# Fitting a helical minibinder to a MipA/OmpV family protein

How can a pair of helices grip a sheet of β-strands whose surface is largely greasy, yet dotted with polar groups that need partners when buried? That was the problem posed by this site on a MipA/OmpV family protein from Hyphomicrobiales. All structures and changes in binding described here were computed, and none was checked by experiment.

The target was: MVLSRIANPKAAVVVGCLSGMLFSACSSHAADTSADTDNRWTVTLGGAVELAPSYPGSKQYTFGVIPSFDIRRFGEPEENSAPDDNLDYTVFSGHGLEVGPVVGFRDSRSSKSTNLDGLKNVEFDIDAGVFVQYWIKPDVWRVRSEIRQALSNGSGLVVDIGSDWFQPLSEKWLLSAGPRATFGDTSYMNKYFGVSATEASRNGRIDAFDASAGIKSVGFTVSATYTISPDMSVQLYNRFERLVGDAADSPVTSELGTRNQNTVGIAFNKSFDISF

The starting binder was: SRIERLATIIIILVFGIQNTISLIFQADDDADDEDESEEERKARKEFLIKILKLQIKLLKEAWKAWKEEVAKANQ

In silico complex, binder last:
């Protein structure tokens, strides 16, 4: 089994560092908890292993590891969430509206692949931004958007939009489903889907292509979450995306890759009570 | 209604299973990809088969739940 091999070594380091920082924060606060019951919280930590396209438009699949995090007041139930929510924290909550910061990751792409020879490398990146979500029906039906800017490499801005419906199947199973759409600015679209004249000449198999800002993909995400115990869960999920517009028309996709982008994964989460 | 919600869930689970099966067969069709070792391809296939087994178990539970709701509606 090659679950320890991650397609992007920088992504593995970032995931490990984020997980270590969360555990360190929990450990450093344990000594402060005995005196103040008003500071009781529940933290849920977890991670997923998924099989997904190696980069946007790829027909090759690779394993990825995705961290997850939630914090809530002790005794409050965990809100339903989708497996493809990025790492977030709610700073405002009222009337079904939630808003806060969000952090995500951008896949790398190596030009050392035989079909990508001569194209630019795309470096792993971290993006950050704001999420907004609204519960049309509390814990049953939500709409969500994330606006994230890459922090380096000029990799641009992404907007994710989606909706989710959550349905208990039994006392232990929760199912979710909902549509997705992704938009990118010119920098994002050209980072993954653009081909310069120099790249086209070096590759020799594809023509130059200039990608414009716009829609990247439409899709659908489903999940099933099984409650193992009050503090542990496991989740199966599928994400289906179809690249559209310039993302679909790019030679990276149309000549060297594929428009259908599937993800299948499994996540584990464990909750801890802490005081600080 | 709950019957309609369960039927929708069953349809979604069938799509998920179909996608997982597709990826299993794609792993066999990609056997000559020089960017991937035989060990990596086997790991992908084993992962997908484990996911498929869990998806089938969940589909069986959804089907049972749907049948129970239909039976209640016919009383």
């Amino acid at each position: 089994m090659v679950l320890s091999r991650i397609a992007n070594p920088k992504a593995a380091v970032v995931v490990g560092c984020l997980s270590g920082m969360l555990f360190s924060a929990c450990s450093s606060h344990a000594a402060d908890t005995s005196a103040d019951t008003d500071n009781r919280w529940t933290v849920t930590l977890g991670g997923a292993v998924e099989l997904a396209p190696s980069y946007p438009g790829s027909k090759q699949y690779t394993f990825g590891v995705i961290p997850s995090f939630d914090i809530r007041r002790f005794g409050e139930p965990e809100e339903n969430s989708a497996p493809d929510d990025n790492l977030d924290y709610t700073v405002f909550s009222g009337h079904g509206l939630e808003v806060g910061p969000v952090v995500g990751f951008r896949d790398s792409r190596s030009s050392k692949s035989t079909n990508l020879d001569g194209l630019k490398n795309v470096e792993f990146d971290i993006d950050a931004g704001v999420f907004v979500q609204y519960w049309i029906k509390p814990d049953v039906w939500r709409v969500r958007s994330e606006i994230r800017q890459a922090l380096s490499n000029g990799s641009g801005l992404v907007v994710d939009i989606g909706s989710d419906w959550f349905q208990p199947l039994s006392e232990k199973w929760l199912l979710s489903a909902g549509p997705r759409a992704t938009f990118g600015d010119t920098s994002y679209m050209n980072k993954y889907f653009g081909v310069s004249a120099t790249e086209a000449s070096r590759n020799g198999r594809i023509d130059a292509f200039d990608a414009s800002a716009g829609i990247k993909s439409v899709g659908f995400t489903v999940s099933a979450t099984y409650t193992i115990s009050p503090d542990m869960s496991v989740q199966l999920y599928n994400r289906f995306e179809r690249l559209v517009g310039d993302a679909a028309d790019s030679p990276v996709t149309s000549e060297l890759g594929t428009r259908n982008q599937n993800t299948v994964g499994i996540a584990f989460n464990k909750s801890f009570d802490i005081s600080f | 209604s709950r019957i309609e919600r369960l039927a929708t869930i069953i349809i979604i689970l069938v799509f998920g299973i179909q996608n997982t099966i597709s990826l299993i067969f794609q792993a066999d069709d990609d056997a000559d990809d020089e960017d991937e070792s035989e060990e990596e391809r086997k790991a992908r296939k084993e992962f997908l088969i484990k996911i498929l087994k869990l998806q089938i178990k969940l589909l069986k539970e959804a089907w049972k739940a749907w049948k129970e709701e239909v039976a209640k509606a016919n009383q």

Each step introduced a mutation into the template, meaning the best design up to that point.

## R44V

R44V was predicted to destabilize the complex greatly. Arg44, in the binder's second helix, had rested against the target's Leu51 and Tyr61, whereas the valine variant could not be placed reliably. Arginine's long side chain may have provided reach that valine lacked. The template was kept.

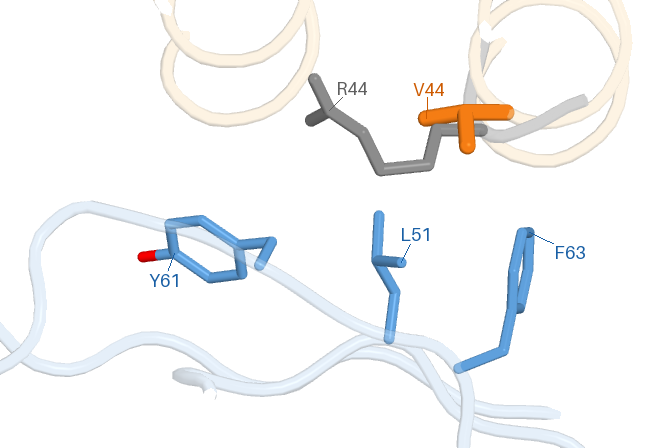
R44V is shown with the old side chain in gray, the new one in orange, and target Leu51, Tyr61 and Phe63 in blue. The close-ups each come from a single predicted structure, whose polar contacts are dashed; the text follows the consensus of the predictions, so the two can differ.

## R44F

R44F was expected to give a much weaker binder too, and was dropped. Again no trustworthy arrangement emerged. A ring might have seemed suited to target Leu51 and Tyr61, so the two results suggested that arginine's flexibility or charge mattered, beyond simple bulk.

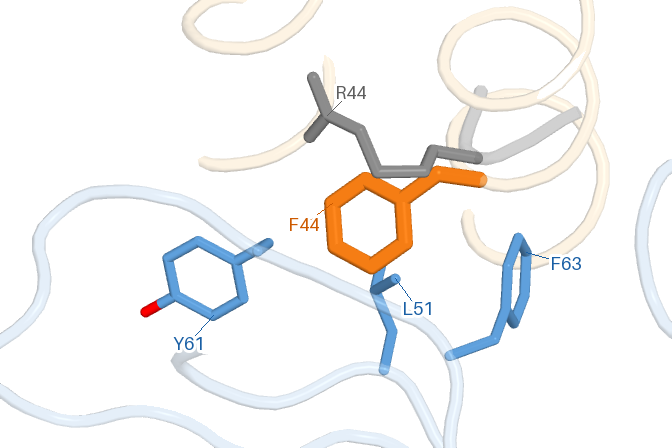
R44F is laid onto the earlier design's pose, beside target Leu51, Tyr61 and Phe63.

## E34D

With E34D, predicted stability stayed about the same, and the template stood. This binder loop residue only grazed target Thr114, before and after. Shortening a peripheral side chain while keeping its charge probably disturbed little.

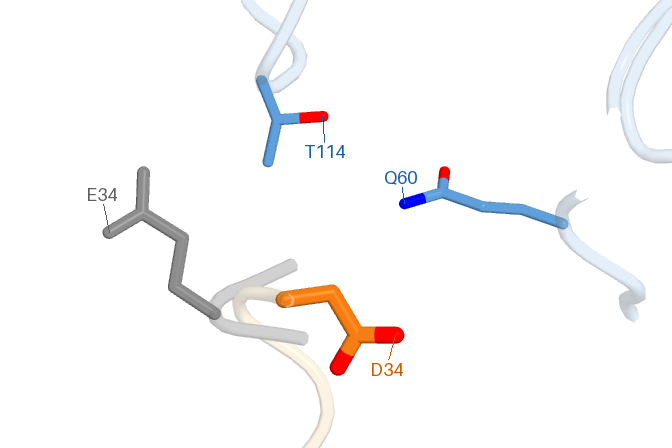
E34D is shown near target Gln60 and Thr114.

## A43M

A43M left expected binding essentially unchanged and was not adopted. At this position in the second helix, alanine and methionine both touched target Phe63. The longer side chain found no additional partner.

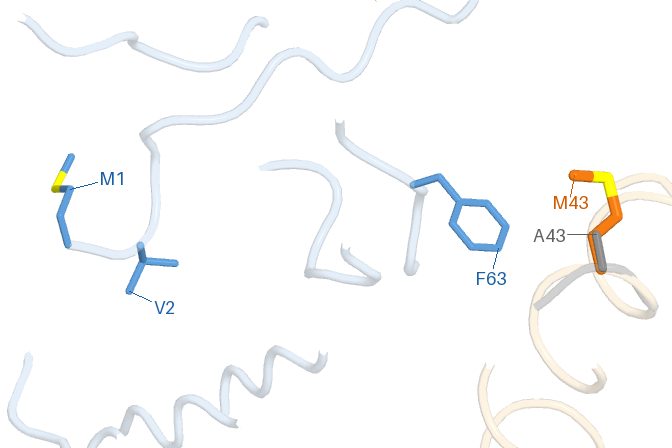
A43M appears with target Met1, Val2 and Phe63.

## L58W

L58W was predicted to stabilize the complex and became the template. In the second helix, Leu58 had contacted target Trp173, Leu175 and Ala224. Tryptophan gave up Leu175 but extended to Tyr226, Val234, Gln235 and Leu236, suggesting that its broad ring covered this mostly nonpolar patch more fully.

The binder also shifted. Its Arg5 reached target Leu169 and its Thr8 met Gln167 and Leu175, while some contacts disappeared, including that of binder Ala43 with target Phe63.

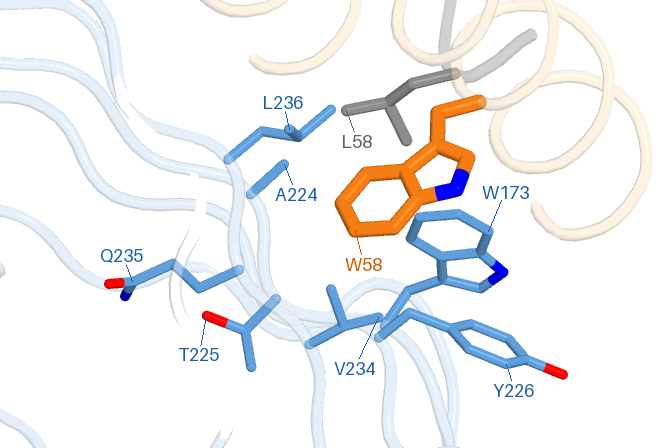
L58W is shown among target Trp173, Ala224, Thr225, Tyr226, Val234, Gln235 and Leu236.

## Q18F

Q18F made no appreciable difference to predicted stability and was set aside. Neither side chain at this position in the first helix held a consistent contact with the target, so the ring apparently had nothing to cover.

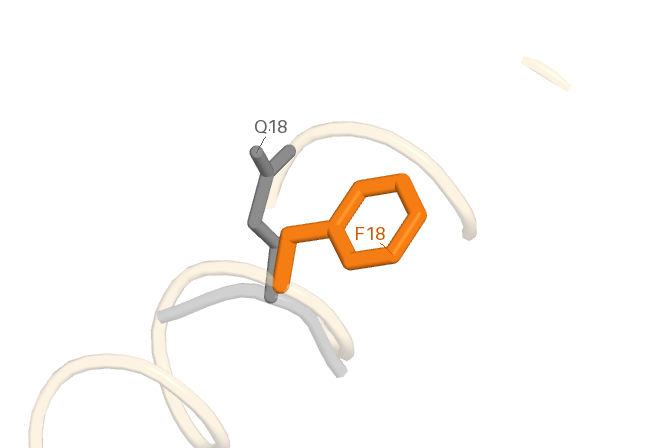
Q18F is shown with no target residue close enough to draw.

## L13W

The L13W variant was expected to be a stronger binder, and the mutation joined L58W in the template. Leu13, in the first helix, had made no lasting contact, but tryptophan reached target Leu175 and Ala224. It plausibly filled space beside binder Trp58, which also touched Ala224 and had left Leu175. Farther away, binder Asp35 gained hydrogen bonds to target Gln60 and Thr114, and binder Leu48 met target Val264.

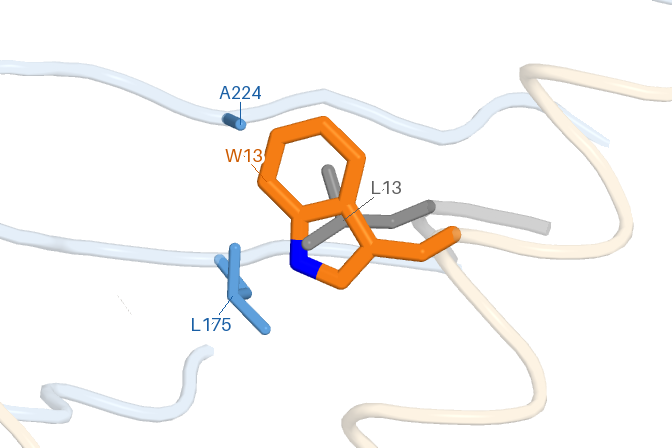
L13W appears beside target Leu175 and Ala224.

## W66Q

W66Q was predicted to be roughly neutral and was not retained. Near the end of the second helix, glutamine leaned on target Leu169 as tryptophan had, with a few contacts exchanged elsewhere. This spot did not seem to require a ring.

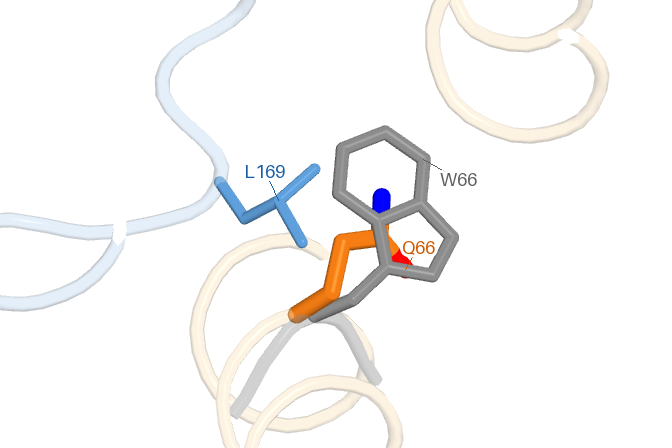
W66Q is shown next to target Leu169.

## E61D

Expected binding hardly moved with E61D, so the template stayed. Both acidic side chains lay against target Trp173 from the second helix, and the shorter one apparently reached far enough.

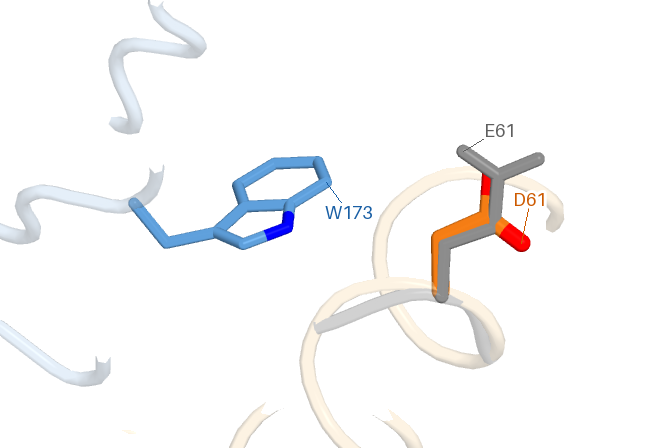
E61D is shown with target Trp173.

## W58L

The reversion W58L was predicted to destabilize the complex severely and was rejected. Leucine held on to target Trp173 but lost Ala224, Tyr226, Val234, Gln235 and Leu236. The backbone of binder Gly16 also lost its hydrogen bond to target Asn238. Although binder Trp13 picked up Leu236, it seemed unable to replace the missing ring.

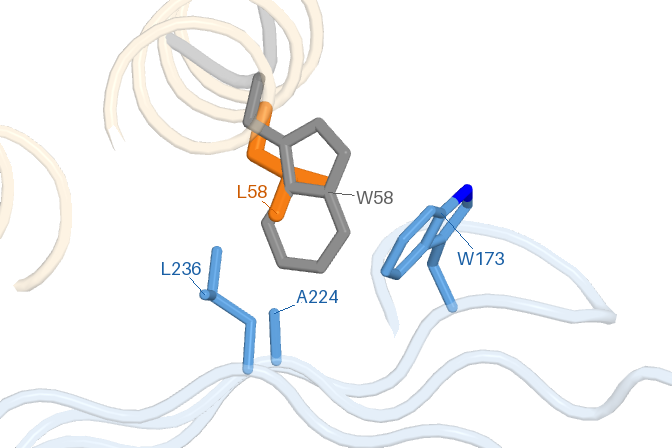
W58L is shown with the old binder laid onto the new pose, near target Trp173, Ala224 and Leu236.

## L48F

A much weaker binder was expected from L48F, and leucine stayed. In the second helix, phenylalanine preserved the contacts with target Leu51 and Val264 and added Tyr61, so its own contacts did not explain the result. However, binder Gln26 lost both its contact with Tyr61 and its hydrogen bond to the backbone of target Lys59. The ring may have crowded out a useful neighbour.

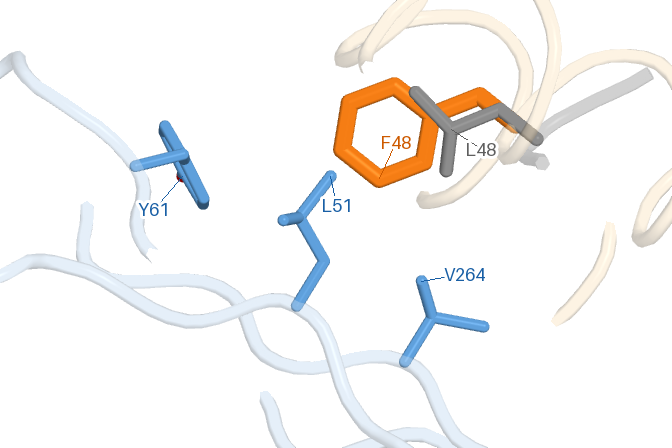
L48F appears among target Leu51, Tyr61 and Val264.

## W58I

W58I was predicted to destabilize the complex and was not carried forward. Isoleucine kept target Trp173, Ala224 and Leu236 but let go of Tyr226, Val234 and Gln235. The binder shifted, forming hydrogen bonds from its Arg2 to the backbone of target Pro168 and from its Arg5 to target Gln167. These apparently did not make up for the reduced coverage.

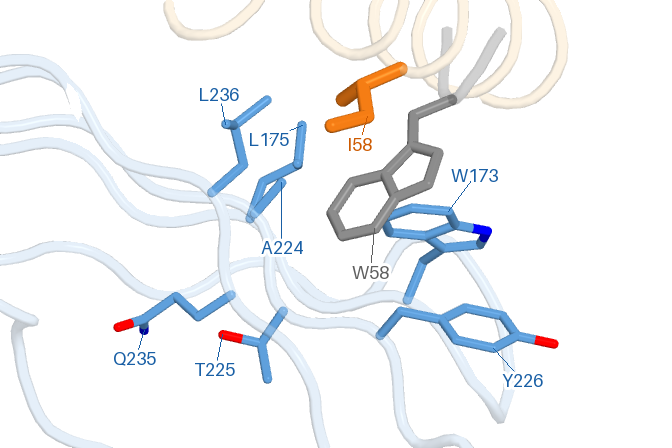
W58I is shown with target Trp173, Leu175, Ala224, Thr225, Tyr226, Gln235 and Leu236.

## Q55P

The Q55P variant was expected to be a far weaker binder and was discarded. Binder Gln55 had formed a hydrogen bond with target Asn238; with proline, no dependable binding mode was found. Proline lacks both a polar side chain and a backbone amide hydrogen, so it may have removed that bond and distorted the second helix at once.

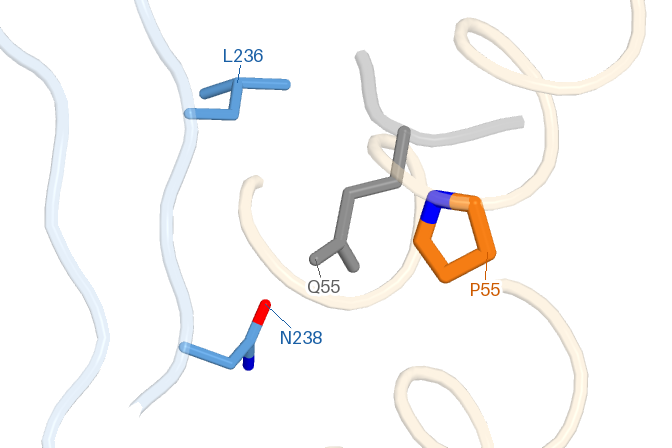
Q55P is laid onto the earlier design's pose, near target Leu236 and Asn238.

## F47W

Predicted stability was much the same after F47W, and phenylalanine remained. From the second helix, either ring covered target Val49, Leu51 and Phe63, with tryptophan trading Ile266 for Glu50. Binder Leu48 and Ile51 lost touch with target Val264, so the larger ring seemed to redistribute packing without improving it.

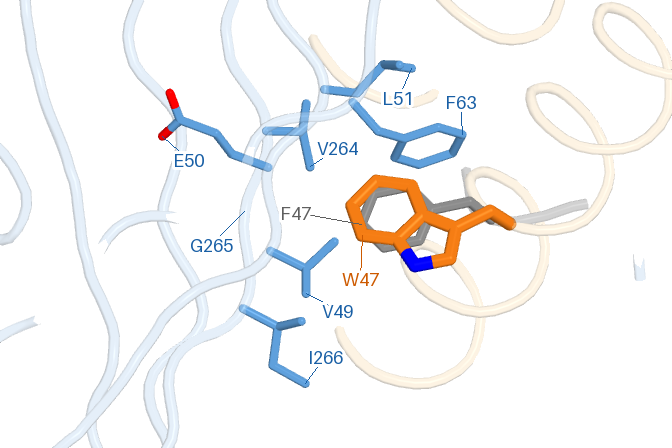
F47W appears with target Val49, Glu50, Leu51, Phe63, Val264, Gly265 and Ile266.

## F15R

F15R was expected to give a weaker binder and was not kept. In the first helix, Phe15 had nestled against target Phe220, Val222 and Phe240, while arginine merely brushed the two rings. Binder Asn19 also lost its hydrogen bond to target Asn238. A charged group was probably a poor match for so oily a patch.

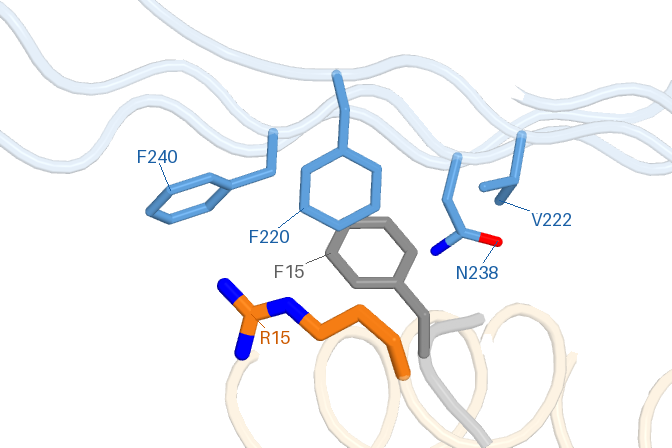
F15R is shown near target Phe220, Val222, Asn238 and Phe240.

## W58Q

W58Q was predicted to destabilize the complex sharply, leaving the template unchanged. Glutamine touched only target Trp173 and Ala224. Packing by the first helix also suffered, as Ile9, Ile12 and Phe15 parted from target Leu169, Leu175 and Val222, respectively. Like leucine and isoleucine, glutamine seemed too small to span the patch, and its polarity may have added a cost.

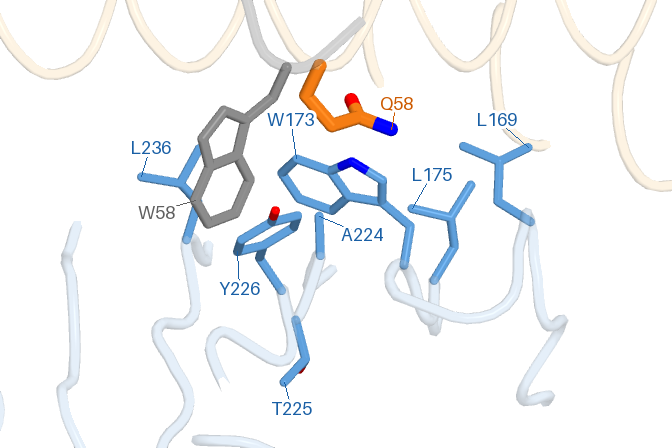
W58Q appears among target Leu169, Trp173, Leu175, Ala224, Thr225, Tyr226 and Leu236.

## L13W+L58W

The best design overall carried L13W+L58W. It was expected to be a much stronger binder than the starting design, and its interface was modelled with confidence.

Its sequence was: SRIERLATIIIIWVFGIQNTISLIFQADDDADDEDESEEERKARKEFLIKILKLQIKWLKEAWKAWKEEVAKANQ

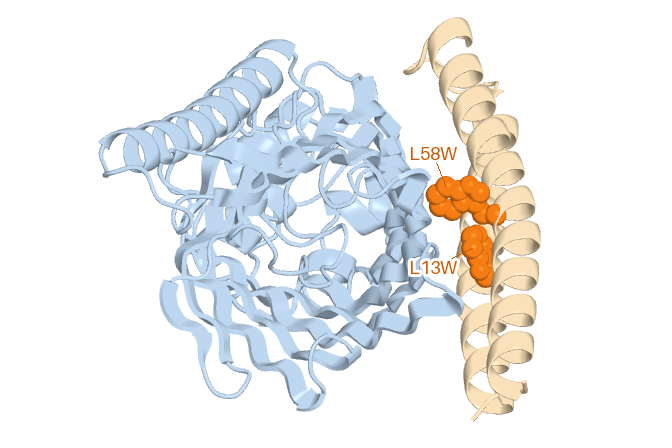
The whole final complex is shown with the target in pale blue, the binder in pale orange, and the side chains of L13W+L58W as orange spheres.

What, then, did this target want? The predictions favored broad aromatic side chains over the strands around target Ala224. At binder position 58, tryptophan spanned from target Trp173 to Leu236 and outperformed every alternative tried. A tryptophan at position 13 covered the adjoining target Leu175.

They also favored keeping binder Phe15 on the oily patch around target Phe220, and binder Arg44 and Leu48 against target Leu51. Position 47 accepted either ring tested. Amid this packing, binder Asn19, Thr20, Gln55 and the backbone of Gly16 supplied hydrogen bonds to target Asn238, although no step isolated their worth. The mutations tried at binder positions 18, 34, 43, 61 and 66 made little predicted difference.

The changes to avoid, by these predictions, were a smaller side chain at 58, arginine at 15, valine or phenylalanine at 44, a bulky ring at 48, and proline within the helix at 55. Added bulk seemed to pay only where it reached more nonpolar target surface without displacing useful neighbours.